# Fitting a minibinder to RimM

Near the end of the target's chain, a tyrosine sits on a short helix, in the company of a leucine and a valine and with acidic residues on either side. It is the landmark of our site on ribosome maturation factor RimM from Persicobacter. The rest of the site is made of strands and loops.

The target sequence, possibly a single domain of the protein: MRIDQCFELGYITKRHGLDGSVNAVLDTDDPSVYIDLEAVFLEHGGSLVPYIVEDIRMKGDQAIFTFEGVESPEDADALKGVKLFLPLDILPDLGEGKFYYHEIVGFRMQDRQHGDFGMVTTVYDNDKQPLIAVDCNGKEVLVPMADDILLKVDKEAKVIETQLPEGLLEVYTED

The starting design, an 81-residue minibinder: SQHFPPITINGIEVEIVRSGGRLTRRIFDLETGREIDINKDPLSLERRIAIIAIFLQYYLKFPEDEDLREFLKQLIRKLMQ

The two are predicted to dock like this:
Amino acid sequence: MRIDQCFELGYITKRHGLDGSVNAVLDTDDPSVYIDLEAVFLEHGGSLVPYIVEDIRMKGDQAIFTFEGVESPEDADALKGVKLFLPLDILPDLGEGKFYYHEIVGFRMQDRQHGDFGMVTTVYDNDKQPLIAVDCNGKEVLVPMADDILLKVDKEAKVIETQLPEGLLEVYTED
Amino acid sequence: SQHFPPITINGIEVEIVRSGGRLTRRIFDLETGREIDINKDPLSLERRIAIIAIFLQYYLKFPEDEDLREFLKQLIRKLMQ
């Protein structure tokens, strides 16, 4: 399993008790989505290794994992700091009108006034207003993710419909 | 003097002031308390994008202020180079 086909779920912080269980921090708003996991990848030396999950339970804001074959405190201690990964296709369906940032890479941007102005290359996240990066004929255009700009995300057509504010595209494209 | 409300993204704060018809901006790293000079200081991609995001917020928030929009446009173009 290649790492570019996975997302980081979290990492192991320390052993839990004496039976090989480990504490982990999960990088998610809702860890309960993952309470029924049967397997997870652990990163060893840049490679992802599948582990069978025997039990998961929540303790506050951390999860406690029990893995098949990890049965002693020494086994658990060896996993301290190890990152947990899951395949991208396991991510829950967000429903109509919602998307993960990675899903829109490669989508076409279709503006109501400018028409097709390029392809999404990445999303720059931040603590206030993410920016969609668009390759517009070799120039990078940064489009704010705002409700009055992003009108519709069509996952089937792989198109994002926009209403760019007057002058915004020209900030990036005029010489 | 007109003082625009400060905007903060990812621990970077921008202050814009119009005084005597001239616009100036100051950019601060709130973690270190130091002022950022976009003409002289090396900027990581994350900092550069955060500063552009702040300039875009001002650009969108004051659509009828043509002097401000031109000021911000030139700053954004500089950071995109």

Nothing here was made or tested at the bench, so every structure and every effect on binding is a prediction.

In the starting model, the binder's first strand and the adjoining loop met the target's loop from Asn126 to Lys128. Its first helix lay across the target's Tyr124, Leu131, Leu142 and Pro144, and its second helix faced Val171 and our tyrosine, Tyr172. At each step, a script mutated the best design so far, which I will call the incumbent.

## 1. I49Y

With I49Y, the binder was expected to bind about as tightly as before. Ile49, on its first helix, rested against the target's Tyr124. Tyrosine kept that contact, reached the target's Leu142 and hydrogen-bonded to Glu140. There was evidently room for a ring, but the extra contacts brought no clear benefit, and isoleucine stayed.

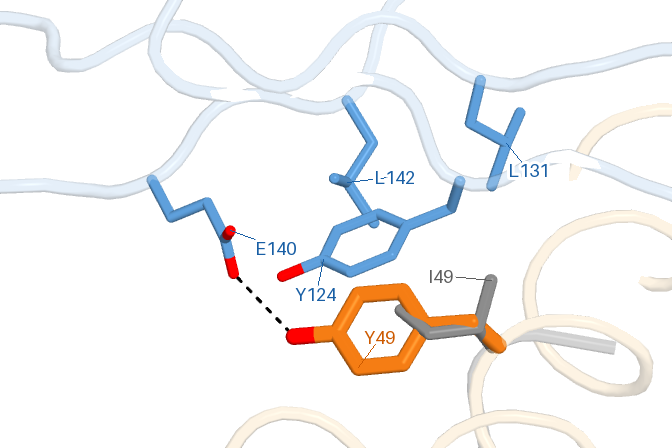
I49Y, with the old side chain in gray, the new one in orange, and the target's Tyr124, Leu131, Glu140 and Leu142 in blue. Dashes in these pictures mark polar contacts in a single prediction; some don't hold up in repeat predictions, and the text doesn't count them.

## 2. L60Y

Relative to the incumbent, L60Y probably bound far worse. Leu60, also on the first helix, nestled against the target's Pro144 and Pro165. Tyrosine kept Pro165 but left Pro144 for Ile149 and Asp148, hydrogen-bonding to the latter. The binder's Arg77 also gained a backbone bond to the target's Glu174. I infer that a compact aliphatic group suited the prolines better than a long ring. The mutation was dropped.

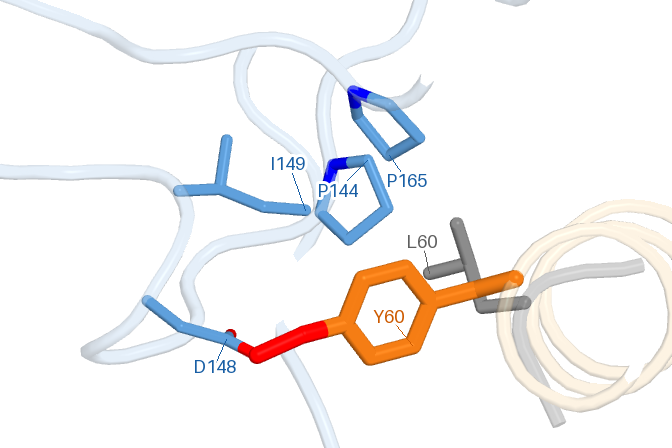
L60Y beside the target's Pro144, Asp148, Ile149 and Pro165.

## 3. R77Q

For R77Q, the computed comparison with the incumbent came out better. Arg77, on the binder's second helix, had leaned on the target's Val171, hydrogen-bonded to the backbone of Glu170 and Val171, and formed a salt bridge with Glu174. Glutamine gave up the bridge and bonded to the backbone of Val171 and Glu174.

The end of a helix exposes carbonyl groups, and a neutral amide may have met them well while paying less than arginine to shed water. This design became the incumbent.

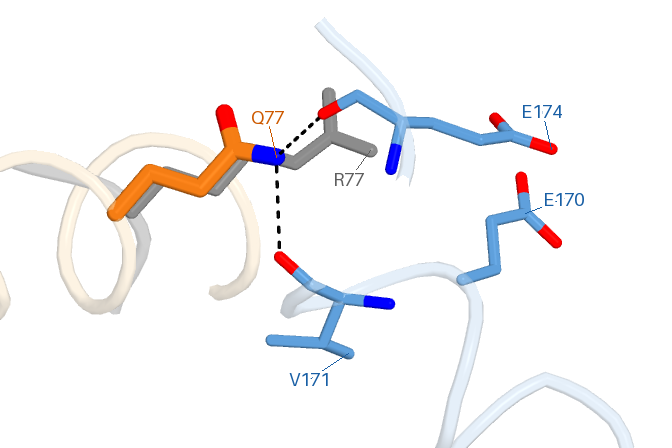
R77Q with the target's Glu170, Val171 and Glu174.

## 4. L56R and L60I

The way I see it, L56R with L60I was a large predicted loss. On the binder's first helix, Leu56 had touched the target's Leu131, and Leu60 its Pro165. The variant could not be placed reliably on the target, leaving no new contacts to read. A long, charged arginine among nonpolar residues was my suspect, though this step could not separate the mutations. The pair was discarded.

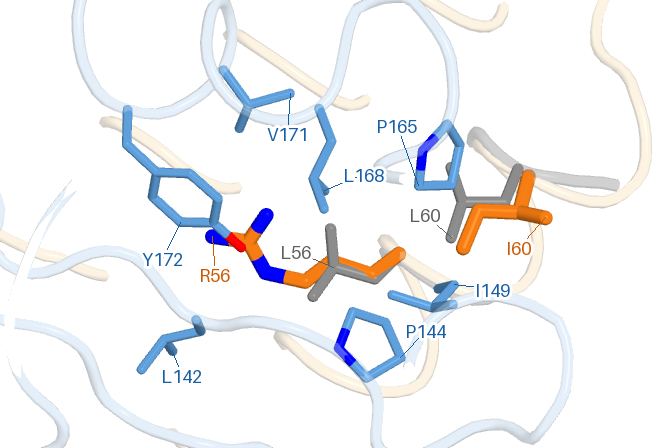
L56R and L60I, laid onto the earlier design's pose, near the target's Leu142, Pro144, Pro165, Leu168 and Tyr172.

## 5. I49P and M80V

With I49P and M80V, the binder was expected to bind less tightly. Proline still met the target's Tyr124 and added a backbone hydrogen bond to Asn126. Met80, at the end of the second helix, had spanned the target's Glu140, Leu142 and Tyr172, whereas the shorter valine reached only Tyr172.

Contacts shifted elsewhere too: the binder's Arg48 paired with the target's Glu140, while its Ile9 lost Lys128 and its Leu56 lost Leu131. Either helix distortion by proline or valine's short reach could have been responsible. Neither was kept.

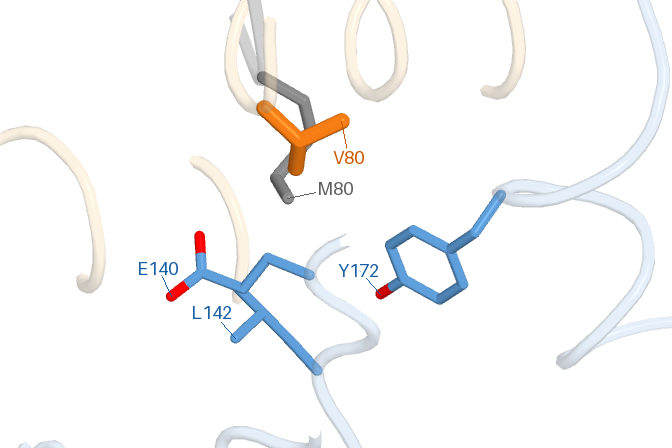
M80V with the target's Glu140, Leu142 and Tyr172.

## 6. K61A

Relative to the incumbent, K61A probably bound about the same. Neither lysine nor alanine at this first-helix position made lasting contact with the target, which fits the indifference. Lysine remained.

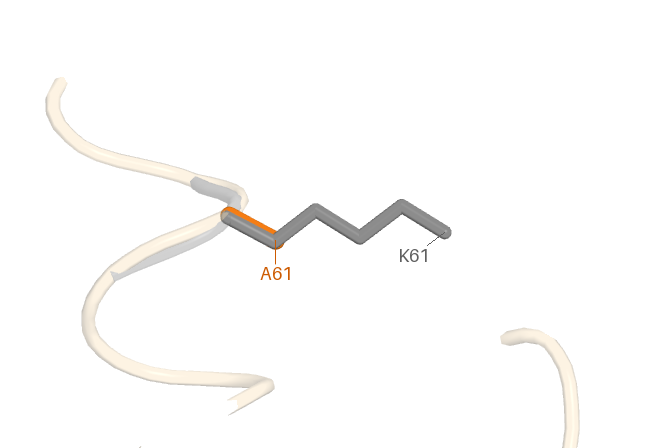
K61A, with no target residue near enough to be drawn.

## 7. I9R

For I9R, the prediction came out far worse than for the incumbent. Ile9, on the binder's first strand, sat against the target's Asn126 and Lys128. Arginine only grazed that loop. The binder's neighboring Asn10 lost its packing against Asn126 and a hydrogen bond to the Asp127 backbone, and its Ala53 came off Leu131. Isoleucine apparently steadied this whole edge, and it stayed.

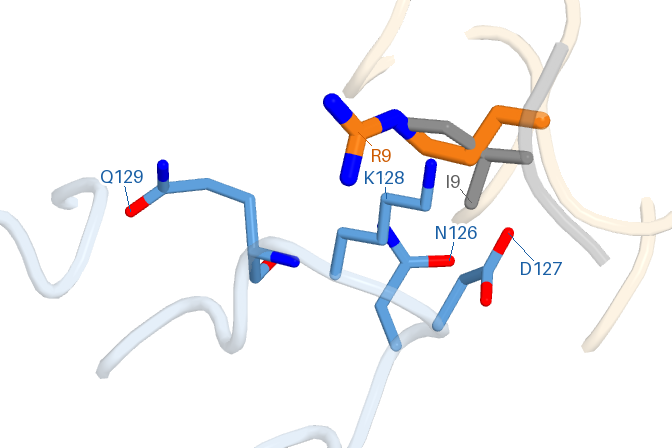
I9R along the target's Asn126, Asp127, Lys128 and Gln129.

## 8. R69Q and Q77Y

I read R69Q with Q77Y as a large loss in predicted binding. Both lay on the binder's second helix. Arg69 had hydrogen-bonded to the backbone of the target's Glu166, while the shorter glutamine found no stable partner. Tyrosine at 77 merely brushed the target's Val171, Glu174 and Asp175, without glutamine's backbone bonds.

The binder's Tyr59 also lost its hold on the target's Gly167 and Val171. New contacts from the first helix to the target's Gln129 and Pro144 apparently did not compensate. The pair was rejected, with the blame unassigned.

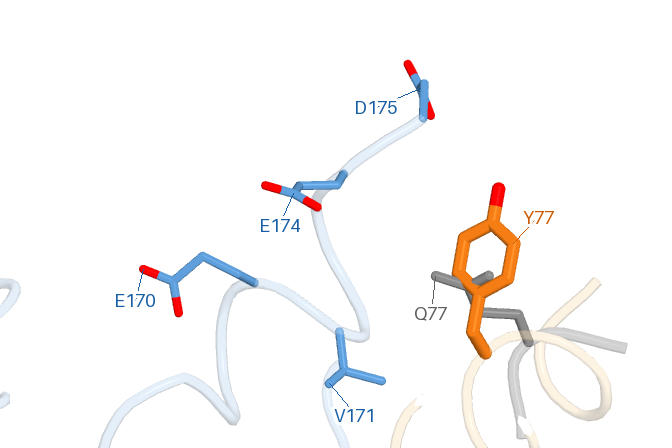
Q77Y near the target's Glu170, Val171, Glu174 and Asp175.

## 9. I49E

With I49E, the binder was expected to bind far less tightly. Glutamate lay against the target's Tyr124 just as isoleucine had, so the contacts did not explain the result. Since tyrosine was tolerated here, I suspect the cost of partly burying a negative charge, possibly worsened by the target's nearby Glu140. Isoleucine was retained.

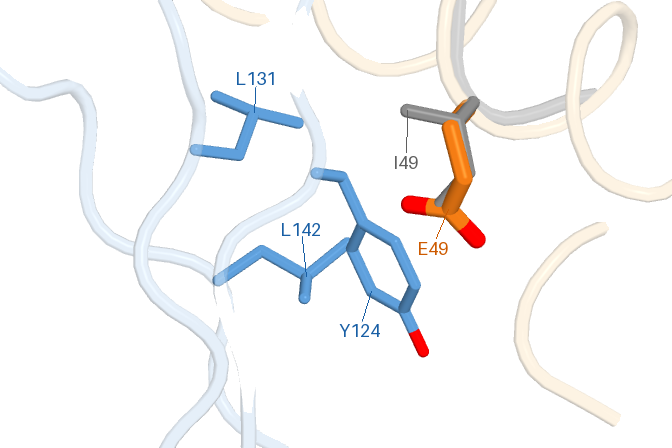
I49E with the target's Tyr124, Leu131 and Leu142.

## 10. L60F and Q77G

Relative to the incumbent, L60F with Q77G probably bound much worse. Phenylalanine kept leucine's contact with the target's Pro165 and added Leu168. Glycine, which has no side chain and tends to loosen helices, gave up the bonds to the target's Val171 and Glu174. The binder's Tyr59 again let go of Gly167. Either mutation could have done the damage, and neither went forward.

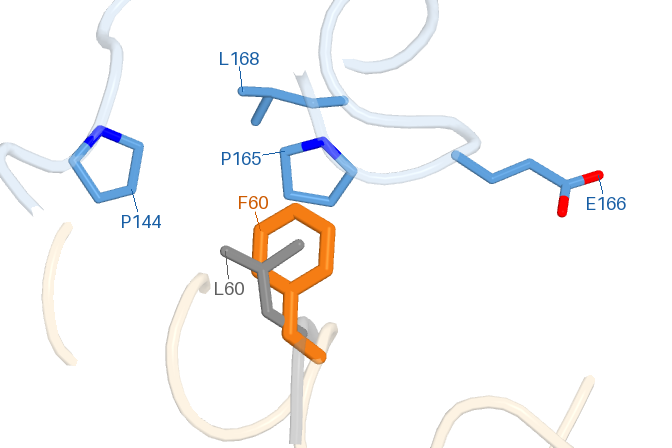
L60F among the target's Pro144, Pro165, Glu166 and Leu168.

## 11. L56K

For L56K, the computed verdict against the incumbent was far worse. In place of leucine's contact with the target's Leu131, there was no trustworthy bound arrangement at all. This time the mutation stood alone. Together with step 4, it suggested that a long, positive side chain was hard to accommodate in this largely nonpolar hollow. The variant was set aside.

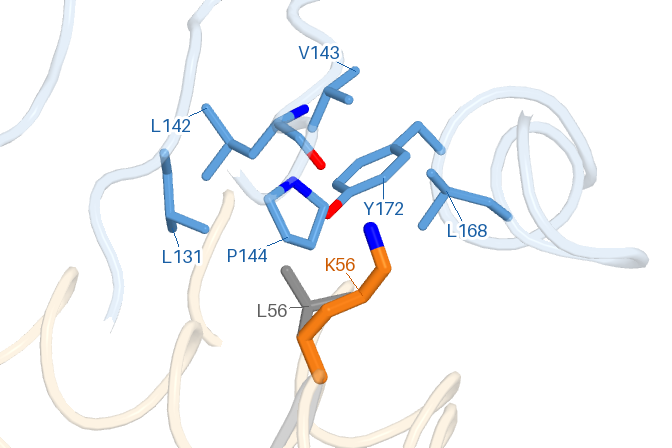
L56K, laid onto the earlier design's pose, among the target's Leu131, Leu142, Pro144, Leu168 and Tyr172.

## 12. Q77H

To my eye, Q77H was a large predicted loss. Glutamine's bonds to the backbone of the target's Val171 and Glu174 disappeared, and histidine made only glancing contact with those residues and Asp175. The binder's Leu60 picked up the target's Pro144, to little avail. Histidine can donate hydrogen bonds, but its rigid ring presumably could not aim them as the flexible amide did. Glutamine stayed.

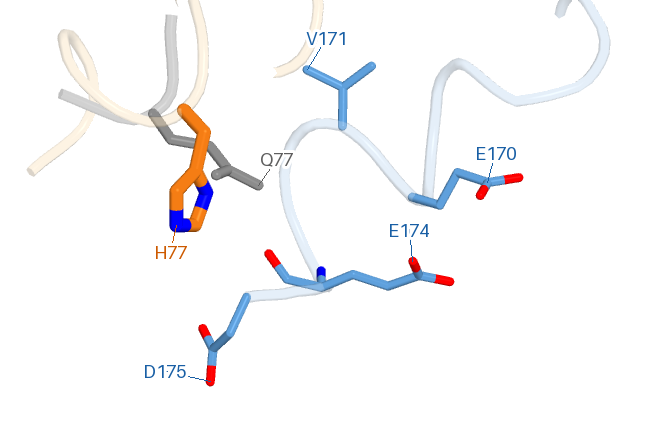
Q77H near the target's Glu170, Val171, Glu174 and Asp175.

## 13. L56P and R69Q

With L56P and R69Q, the binder was expected to bind far more weakly. Leu56 had rested on the target's Leu131 and Arg69 had bonded to the Glu166 backbone, but the variant yielded no dependable complex. Proline may have kinked the first helix, although the loss of arginine could also have mattered. Both were dropped.

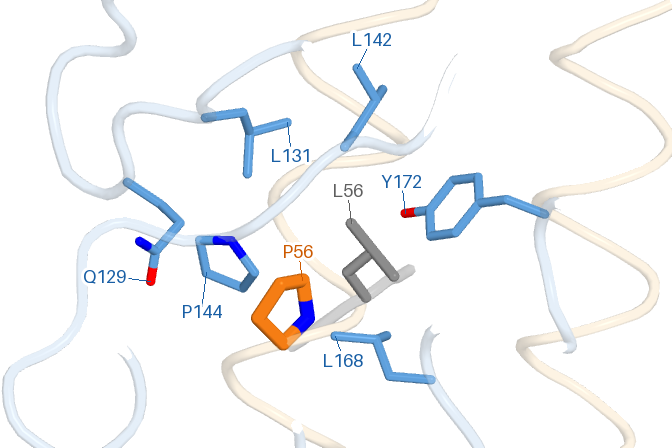
L56P with the target's Leu131, Leu142, Pro144, Leu168 and Tyr172.

## 14. K73E

Relative to the incumbent, K73E probably bound far worse. Lys73, on the binder's second helix, lay against the target's Val171 and, in this incumbent, formed a salt bridge with Glu174. Glutamate kept the Val171 contact but put a negative charge beside Glu174, and the binder's Tyr59 slipped off Gly167. Attraction turning into repulsion was the natural explanation. Lysine was kept.

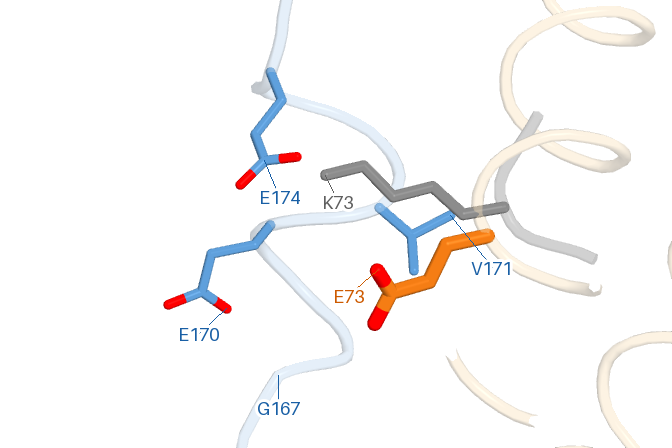
K73E with the target's Gly167, Glu170, Val171 and Glu174.

## 15. K73R and I76Y

For K73R with I76Y, the modelled comparison came out far worse. The incumbent's Lys73 had paired with the target's Glu174, and its Ile76, a helical turn away, had fitted against Val171 and Tyr172. The variant had no convincing placement. Arginine preserved the charge, so I suspect crowding by the new tyrosine, but neither mutation was tried alone. The incumbent stood.

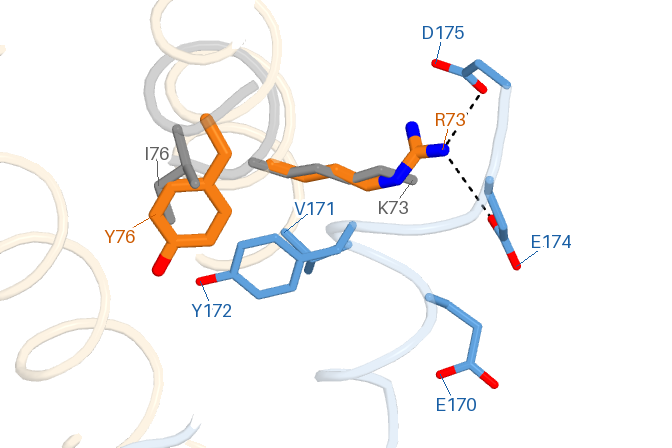
K73R and I76Y beside the target's Glu170, Val171, Tyr172, Glu174 and Asp175.

## 16. Q57E and L60I

The way I see it, Q57E with L60I was a predicted gain. On the binder's first helix, Gln57 had hardly reached the target's Gln129, whereas glutamate formed a salt bridge with Lys128. Isoleucine touched both Pro144 and Pro165 of the target, where the incumbent's leucine touched only Pro165.

Charge pairing and closer packing were both plausible contributors, so the credit belongs to the pair. The result also strengthened the case against arginine in step 4, where L60I had appeared before. This design became the incumbent.

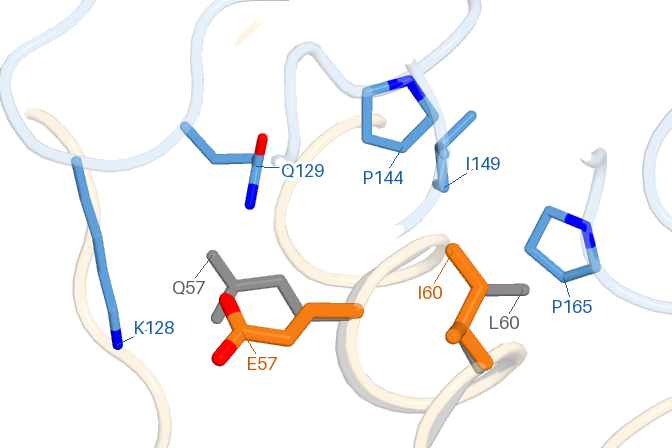
Q57E and L60I with the target's Lys128, Gln129, Pro144 and Pro165.

## 17. L56Q

With L56Q, the binder was expected to bind more tightly. Leucine had touched the target's Leu131. Glutamine instead lay against Pro144, Leu168 and Tyr172, and hydrogen-bonded to both Tyr172 and the backbone of Leu142. The binder's Glu57 also settled against the target's Lys128, and its Tyr59 against Leu168.

This nonpolar hollow thus held polar partners that leucine could not satisfy. I infer that a neutral amide could serve them without the burial cost of lysine or arginine. The mutation was kept.

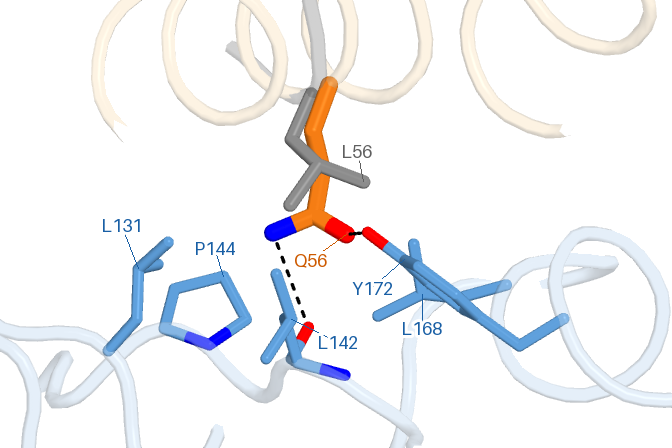
L56Q among the target's Leu131, Leu142, Pro144, Leu168 and Tyr172.

## What this target wants

The best design carried L56Q, Q57E, L60I and R77Q. It was predicted to bind far better than the starting design, with a confidently modelled interface.

Its sequence: SQHFPPITINGIEVEIVRSGGRLTRRIFDLETGREIDINKDPLSLERRIAIIAIFQEYYIKFPEDEDLREFLKQLIQKLMQ

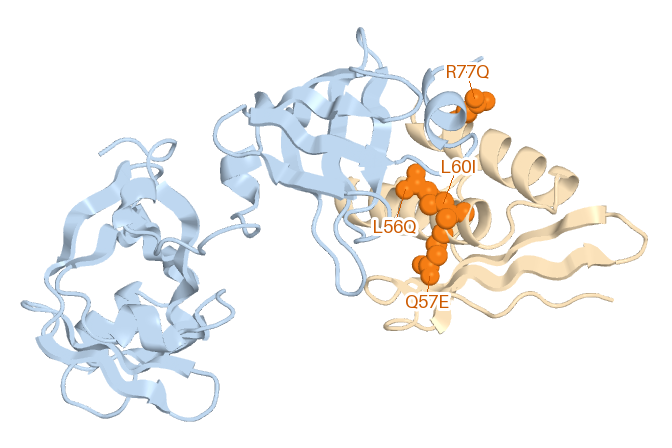
The final complex, with the target in pale blue, the binder in pale orange, and the side chains that differ from the start as orange spheres.

On the binder's first helix, the predictions favored glutamine at 56, bonding to the target's Tyr172 and Leu142 backbone. They also favored the combination of glutamate at 57, facing Lys128, and isoleucine at 60, against Pro165 and Leu168. Position 49 accepted isoleucine or tyrosine against the target's Tyr124, and position 61 seemed to matter little. The binder's Ala53 on Leu131 and Tyr59 along Gly167, Leu168 and Val171 belonged to the interface but were never varied.

On the second helix, the predictions favored lysine at 73, beside the target's Glu174, and glutamine at 77, bonding to the target's backbone. The binder's Arg69, Ile76 and Met80 also held contacts, though they were only ever replaced alongside other mutations. At the other edge, isoleucine at 9 appeared to help Asn10 hold the target's loop around Asp127.

The predictions argued against positive charge at binder positions 9 and 56, negative charge at 49 and 73, tyrosine at 60 and histidine at 77. Other rings at 60, 76 and 77, and proline or glycine in the helices, appeared only in unfavorable pairs, so that warning is less certain. Overall, the models favored compact nonpolar packing, complementary charges, and neutral amides where the target's backbone offered hydrogen bonds.